Student: Which surface of the Legionella protein VirK does this minibinder cover?

The target sequence is MRTATGLAAALLALSAEASDLSSFAEVAEAVKEGKALSFVTALNACESDIPSADITTAITPNAVMLVNGSKVTASDRHFTLNDPSLPGEAVFGYSKFELQASGTATVKITLLRAADYSKIREFQMRCELGKGFKVFAK

The starting binder is MERIRFIIDEGQDLDEVVDDLIEQLGKSDISRDPAFNILMELADLYADSDADDVLRGNLGGSEEHARRLIAVLRAQDSPAARYLARQIAEALEQ

Tutor: Mostly a sheet and its neighbouring loops. The binder's first strand pairs with the target's edge from N62 to N68, its second helix crosses the sheet, and its fifth helix meets target Y117. Structures and binding outcomes here all come from prediction, not from laboratory measurement.

Each design alters one binder residue in the reference, the best design so far, and replaces it only by doing better.

Student: Take I to V at position 8, where the strand residue touches target M65 and makes backbone bonds to L66 and N68. Is it at least as good as the reference?

Tutor: Yes, it is predicted to match it. Valine loses the M65 contact but keeps the backbone bonds, which probably matter more.

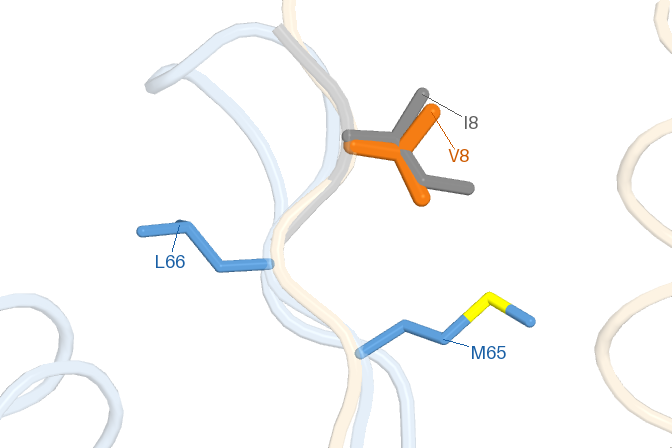
I to V at position 8 near target M65 and L66, with the old side chain gray, the new orange and target residues blue. Here and below, any dashes link polar atoms that lie close in one sampled model; a bond that most other predictions lack is treated as absent in the text.

Student: A80, in the fifth helix, rests against target Y117. Is A to I at position 80 a better binder?

Tutor: No, a poorer one in the prediction. Isoleucine still touches Y117, but binder P79 no longer does, so the bulk may unseat its neighbour.

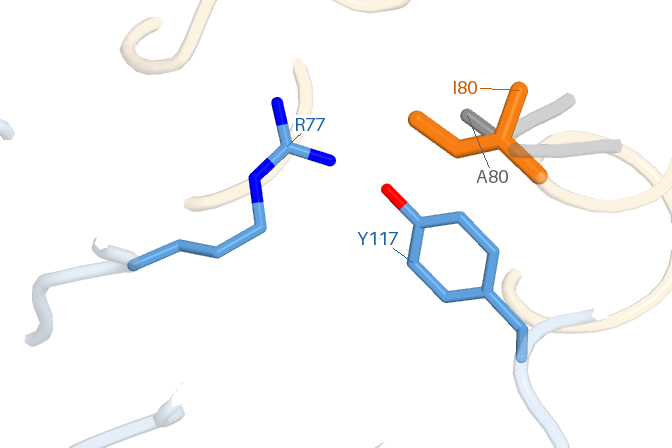
A to I at position 80, with target R77 and Y117.

Student: Loop residue R32 only grazes target R77. What does R to V at position 32 do?

Tutor: Predicted binding holds steady. Valine makes no lasting contact, and gains and losses elsewhere seem to cancel.

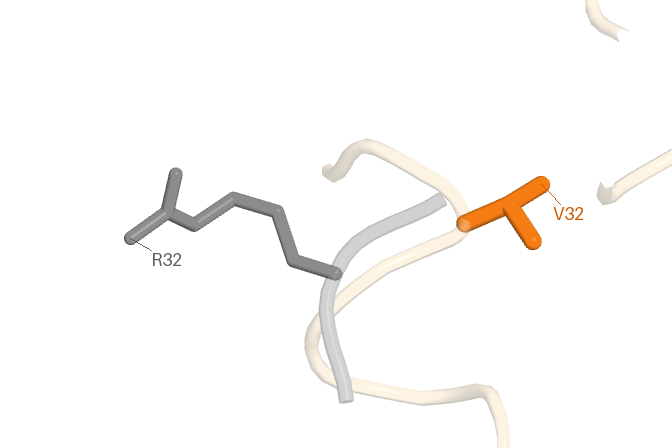
R to V at position 32, with the old binder overlaid on the new pose.

Student: Binder E64, in the fourth helix, has no stable target contact. Does E to A at position 64 weaken binding?

Tutor: No, predicted binding is stronger, and this becomes the reference. Alanine makes no contact either, though binder E41 gains a hydrogen bond to the backbone of target S75. Any benefit is presumably indirect, perhaps through a steadier helix.

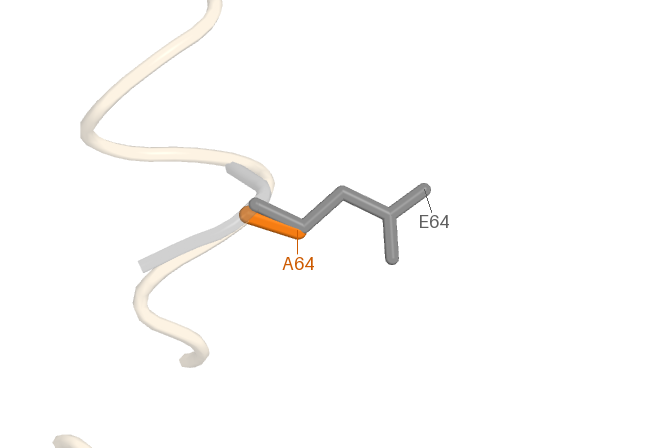
E to A at position 64, with no target residue close enough to draw.

Student: D9, just past the strand, brushes target N68. Does D to E at position 9 keep up with the new reference?

Tutor: No, it is predicted to fall far short. Glutamate brushes N68 too, so the contacts leave this largely unexplained.

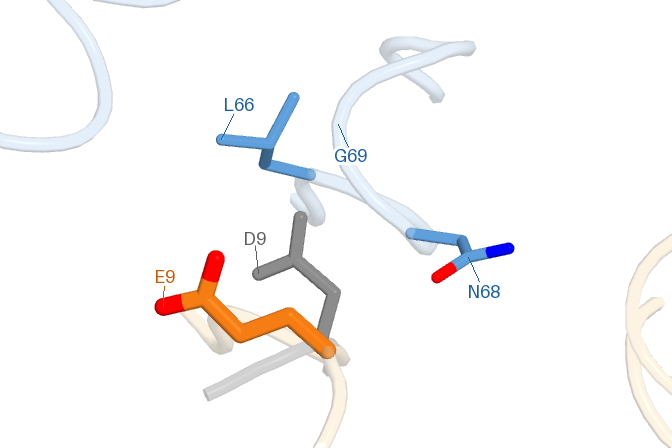
D to E at position 9, with target L66, N68 and G69.

Student: Strand residue R5 hydrogen-bonds to the backbone of target V31 and touches G34 and V64. Does R to Y at position 5 improve on that?

Tutor: No, it is modelled as a poorer binder. Tyrosine keeps G34 and V64 but bonds to the K35 backbone instead. Arginine's reach to V31, at the end of a target helix, may suit this spot better.

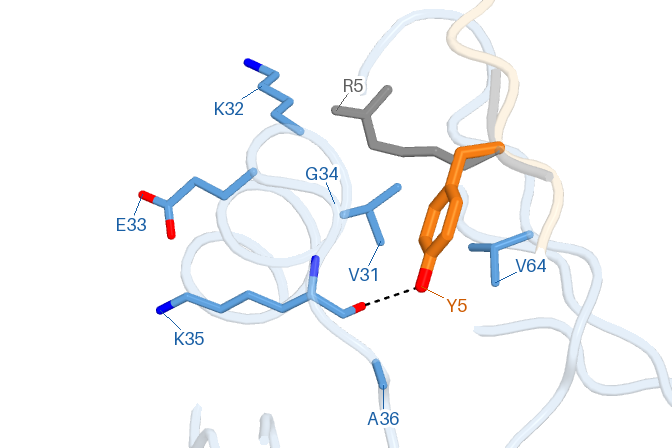
R to Y at position 5, with target V31 through A36 and V64.

Student: L42, in the second helix, has no consistent target contact in the reference. How does L to F at position 42 affect binding?

Tutor: Predicted binding weakens sharply. The ring does reach target M65, but may crowd the binder's own core.

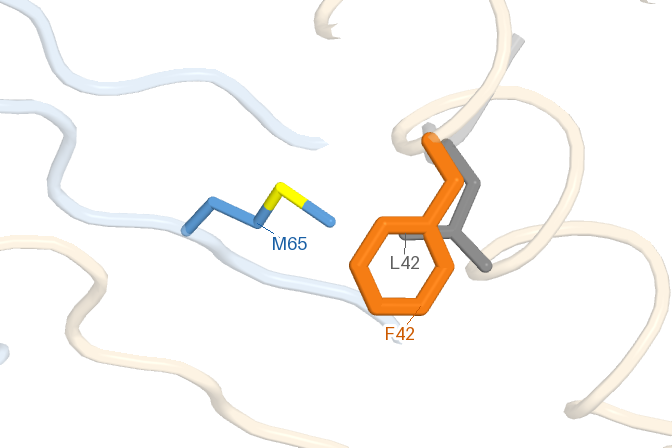
L to F at position 42, with target M65.

Student: Nearby M40 lies against target Y94. Is M to F at position 40 weaker?

Tutor: Yes, much weaker in the prediction. Phenylalanine still meets Y94, while binder P34 loses target N62. Perhaps the rigid ring shifts the helix.

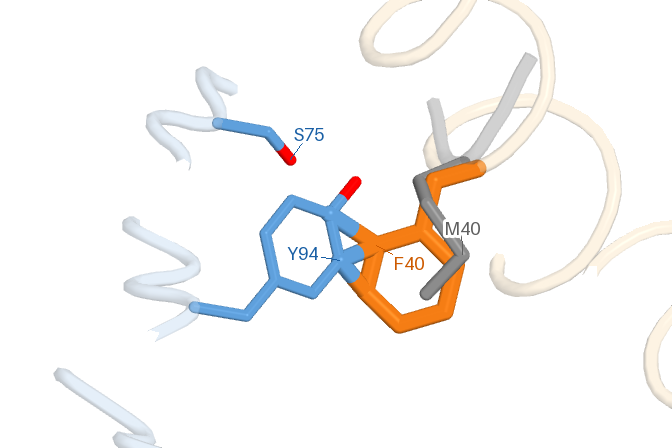
M to F at position 40, with target S75 and Y94.

Student: In that helix, I38 touches target A63. Does I to D at position 38 hold its own?

Tutor: Yes, the prediction puts it level. Aspartate only skims N62 and A63, and binder I4 loses its backbone bonds to the target. New hydrogen bonds from binder R5 and P34 may compensate.

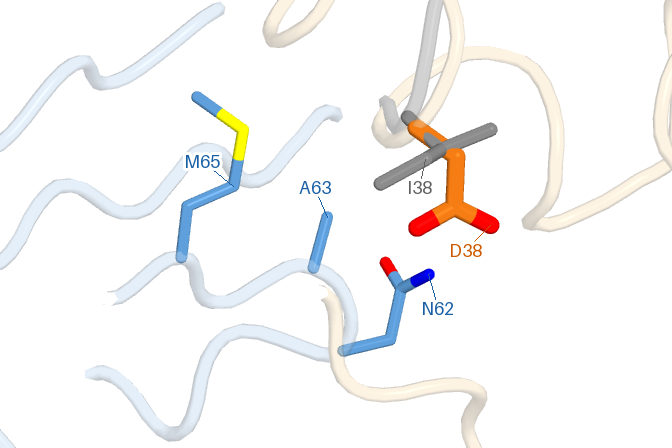
I to D at position 38, with target N62, A63 and M65.

Student: Loop residue S31 bonds through its backbone to target R77. Is S to D at position 31 better?

Tutor: No, it is predicted to be poorer. The backbone bond stays and no salt bridge appears; the contacts don't account for the drop.

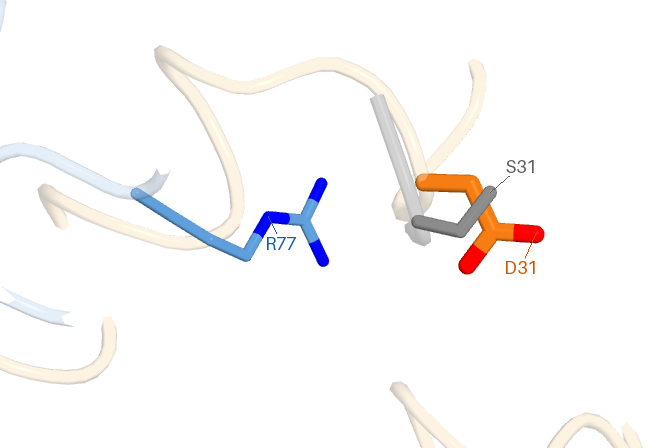
S to D at position 31, with target R77.

Student: Y83, in the fifth helix, leans on target L112 and Y117. What follows from Y to V at position 83?

Tutor: Predicted binding is far weaker, and the complex has no reliable placement. Valine is probably too short to cover that hydrophobic patch.

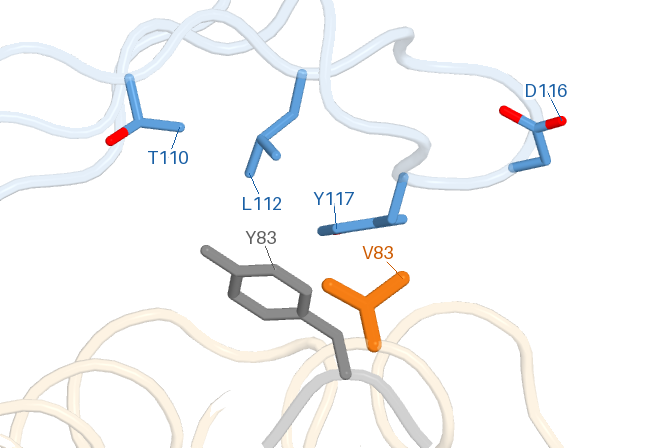
Y to V at position 83, with target T110, L112, D116 and Y117.

Student: D44, in the second helix, forms a salt bridge with target K96. Does D to E at position 44 cost anything?

Tutor: Yes, predicted binding weakens. Glutamate keeps the bridge and presses against K96, so charge alone seems insufficient; the extra length may fit badly.

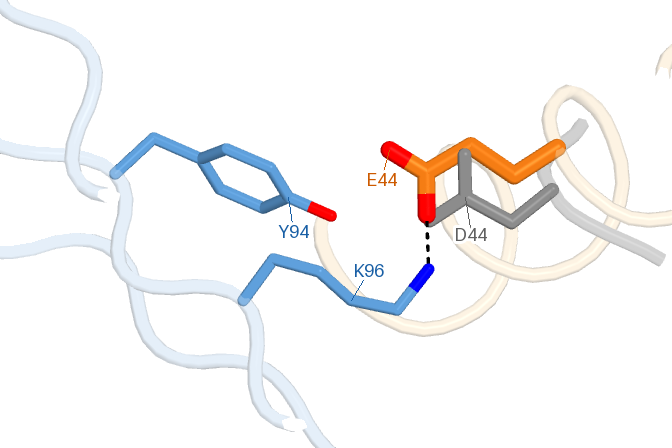
D to E at position 44, with target Y94 and K96.

Student: Binder E41 touches target M65 and A74, hydrogen-bonds to T73 and S75, and pairs with K96. Does E to V at position 41 measure up?

Tutor: No, it is predicted to fall well short. Valine touches only A63. Losing the whole polar network is the likely cause.

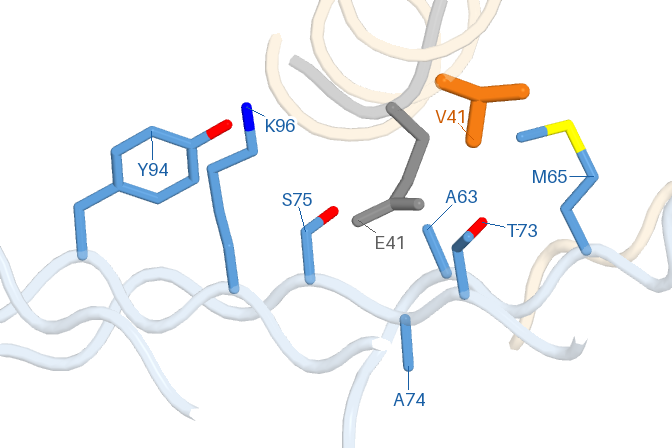
E to V at position 41, with target A63, M65, T73, A74, S75, Y94 and K96.

Student: F36, in the same helix, sits against target R77 and Y117. Is F to Y at position 36 an improvement?

Tutor: No, it is far poorer in the prediction. Both contacts persist, so they don't explain it, though burying an unpartnered hydroxyl could.

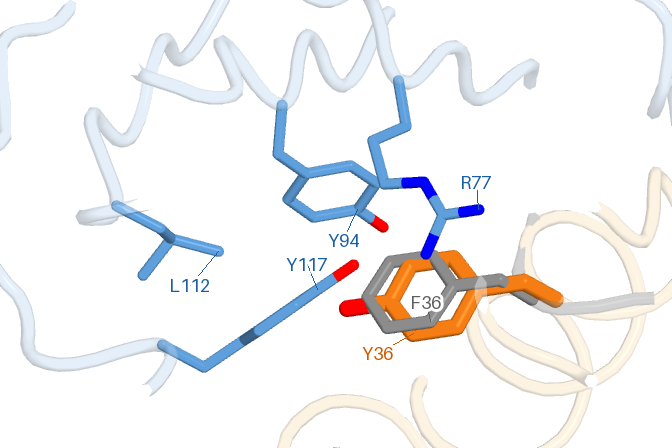
F to Y at position 36, with target R77, Y94, L112 and Y117.

Student: Back to D44 and its bridge to target K96. What does D to F at position 44 do?

Tutor: It weakens predicted binding. The ring touches Y94 and K96 but cannot form a salt bridge. With the glutamate result, this suggests a short acid fits best.

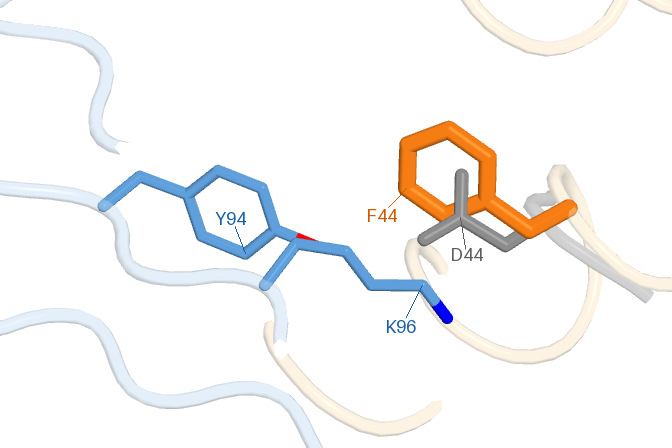
D to F at position 44, with target Y94 and K96.

Student: R3, just before the strand, touches target A36 and N62. Does R to N at position 3 weaken binding?

Tutor: Yes, according to the prediction. Asparagine keeps N62 but loses A36, probably for lack of reach.

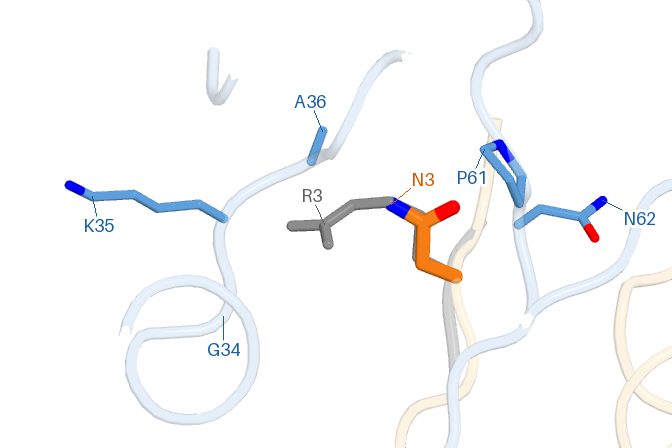
R to N at position 3, with target G34, K35, A36, P61 and N62.

Student: P79, in the fifth helix, nestles against target A115, D116 and Y117. Is P to Q at position 79 as good as the reference?

Tutor: No, it is predicted to be far worse. Glutamine retains only Y117. Proline's compact ring likely fits this loop and may also steady the helix.

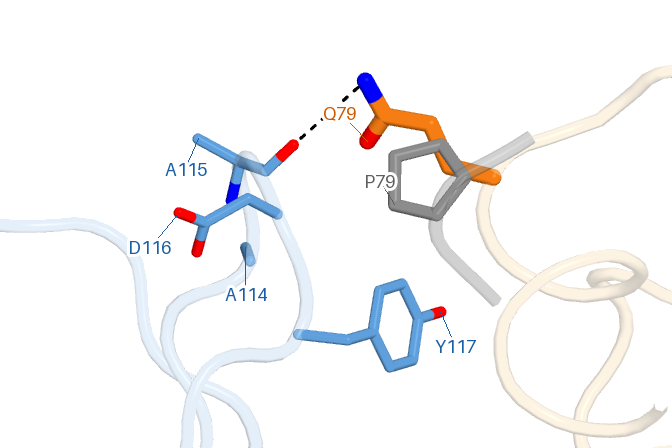
P to Q at position 79, with target A114 through Y117.

Student: Return to M40, against target Y94. Is M to K at position 40 a better binder?

Tutor: Yes, it is predicted to be better, and becomes the reference. Lysine still lies against Y94, while binder E41 loses its bridge to target K96. The contacts don't explain the gain, but a flexible chain with a charged tip may suit Y94 better than methionine or a rigid phenylalanine.

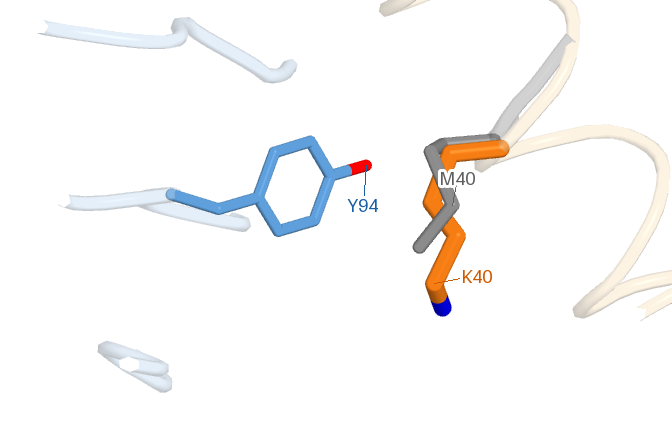
M to K at position 40, with target Y94.

Student: Which design is best overall?

Tutor: That one, carrying E to A at position 64 and M to K at position 40. It is predicted to bind far better than the start, with a confidently modelled interface.

Its sequence is MERIRFIIDEGQDLDEVVDDLIEQLGKSDISRDPAFNILKELADLYADSDADDVLRGNLGGSEAHARRLIAVLRAQDSPAARYLARQIAEALEQ

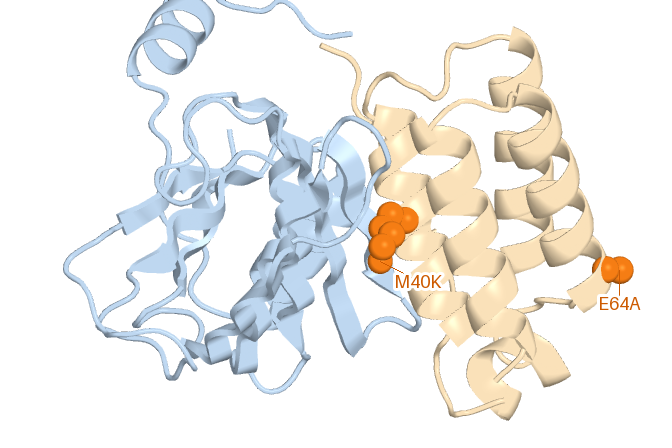
The final complex, with the target pale blue, the binder pale orange and the changed side chains as orange spheres.

Student: So what does this target want from a binder?

Tutor: The predictions favor a strand paired with the target's edge, with arginines at binder positions 3 and 5. The second helix wants phenylalanine at 36, lysine at 40 against target Y94, glutamate at 41 for T73 and S75, and a short acid at 44 for K96. Around target Y117, they favor proline at 79, a small residue at 80 and a large aromatic at 83. Away from the interface, alanine is preferred at 64.

Positions 8, 32 and 38 tolerate the changes tried. The predictions argue against rings at 40, 42 and 44, an acid at 31, and even modest additions such as a hydroxyl at 36 or a longer acid at 9 or 44.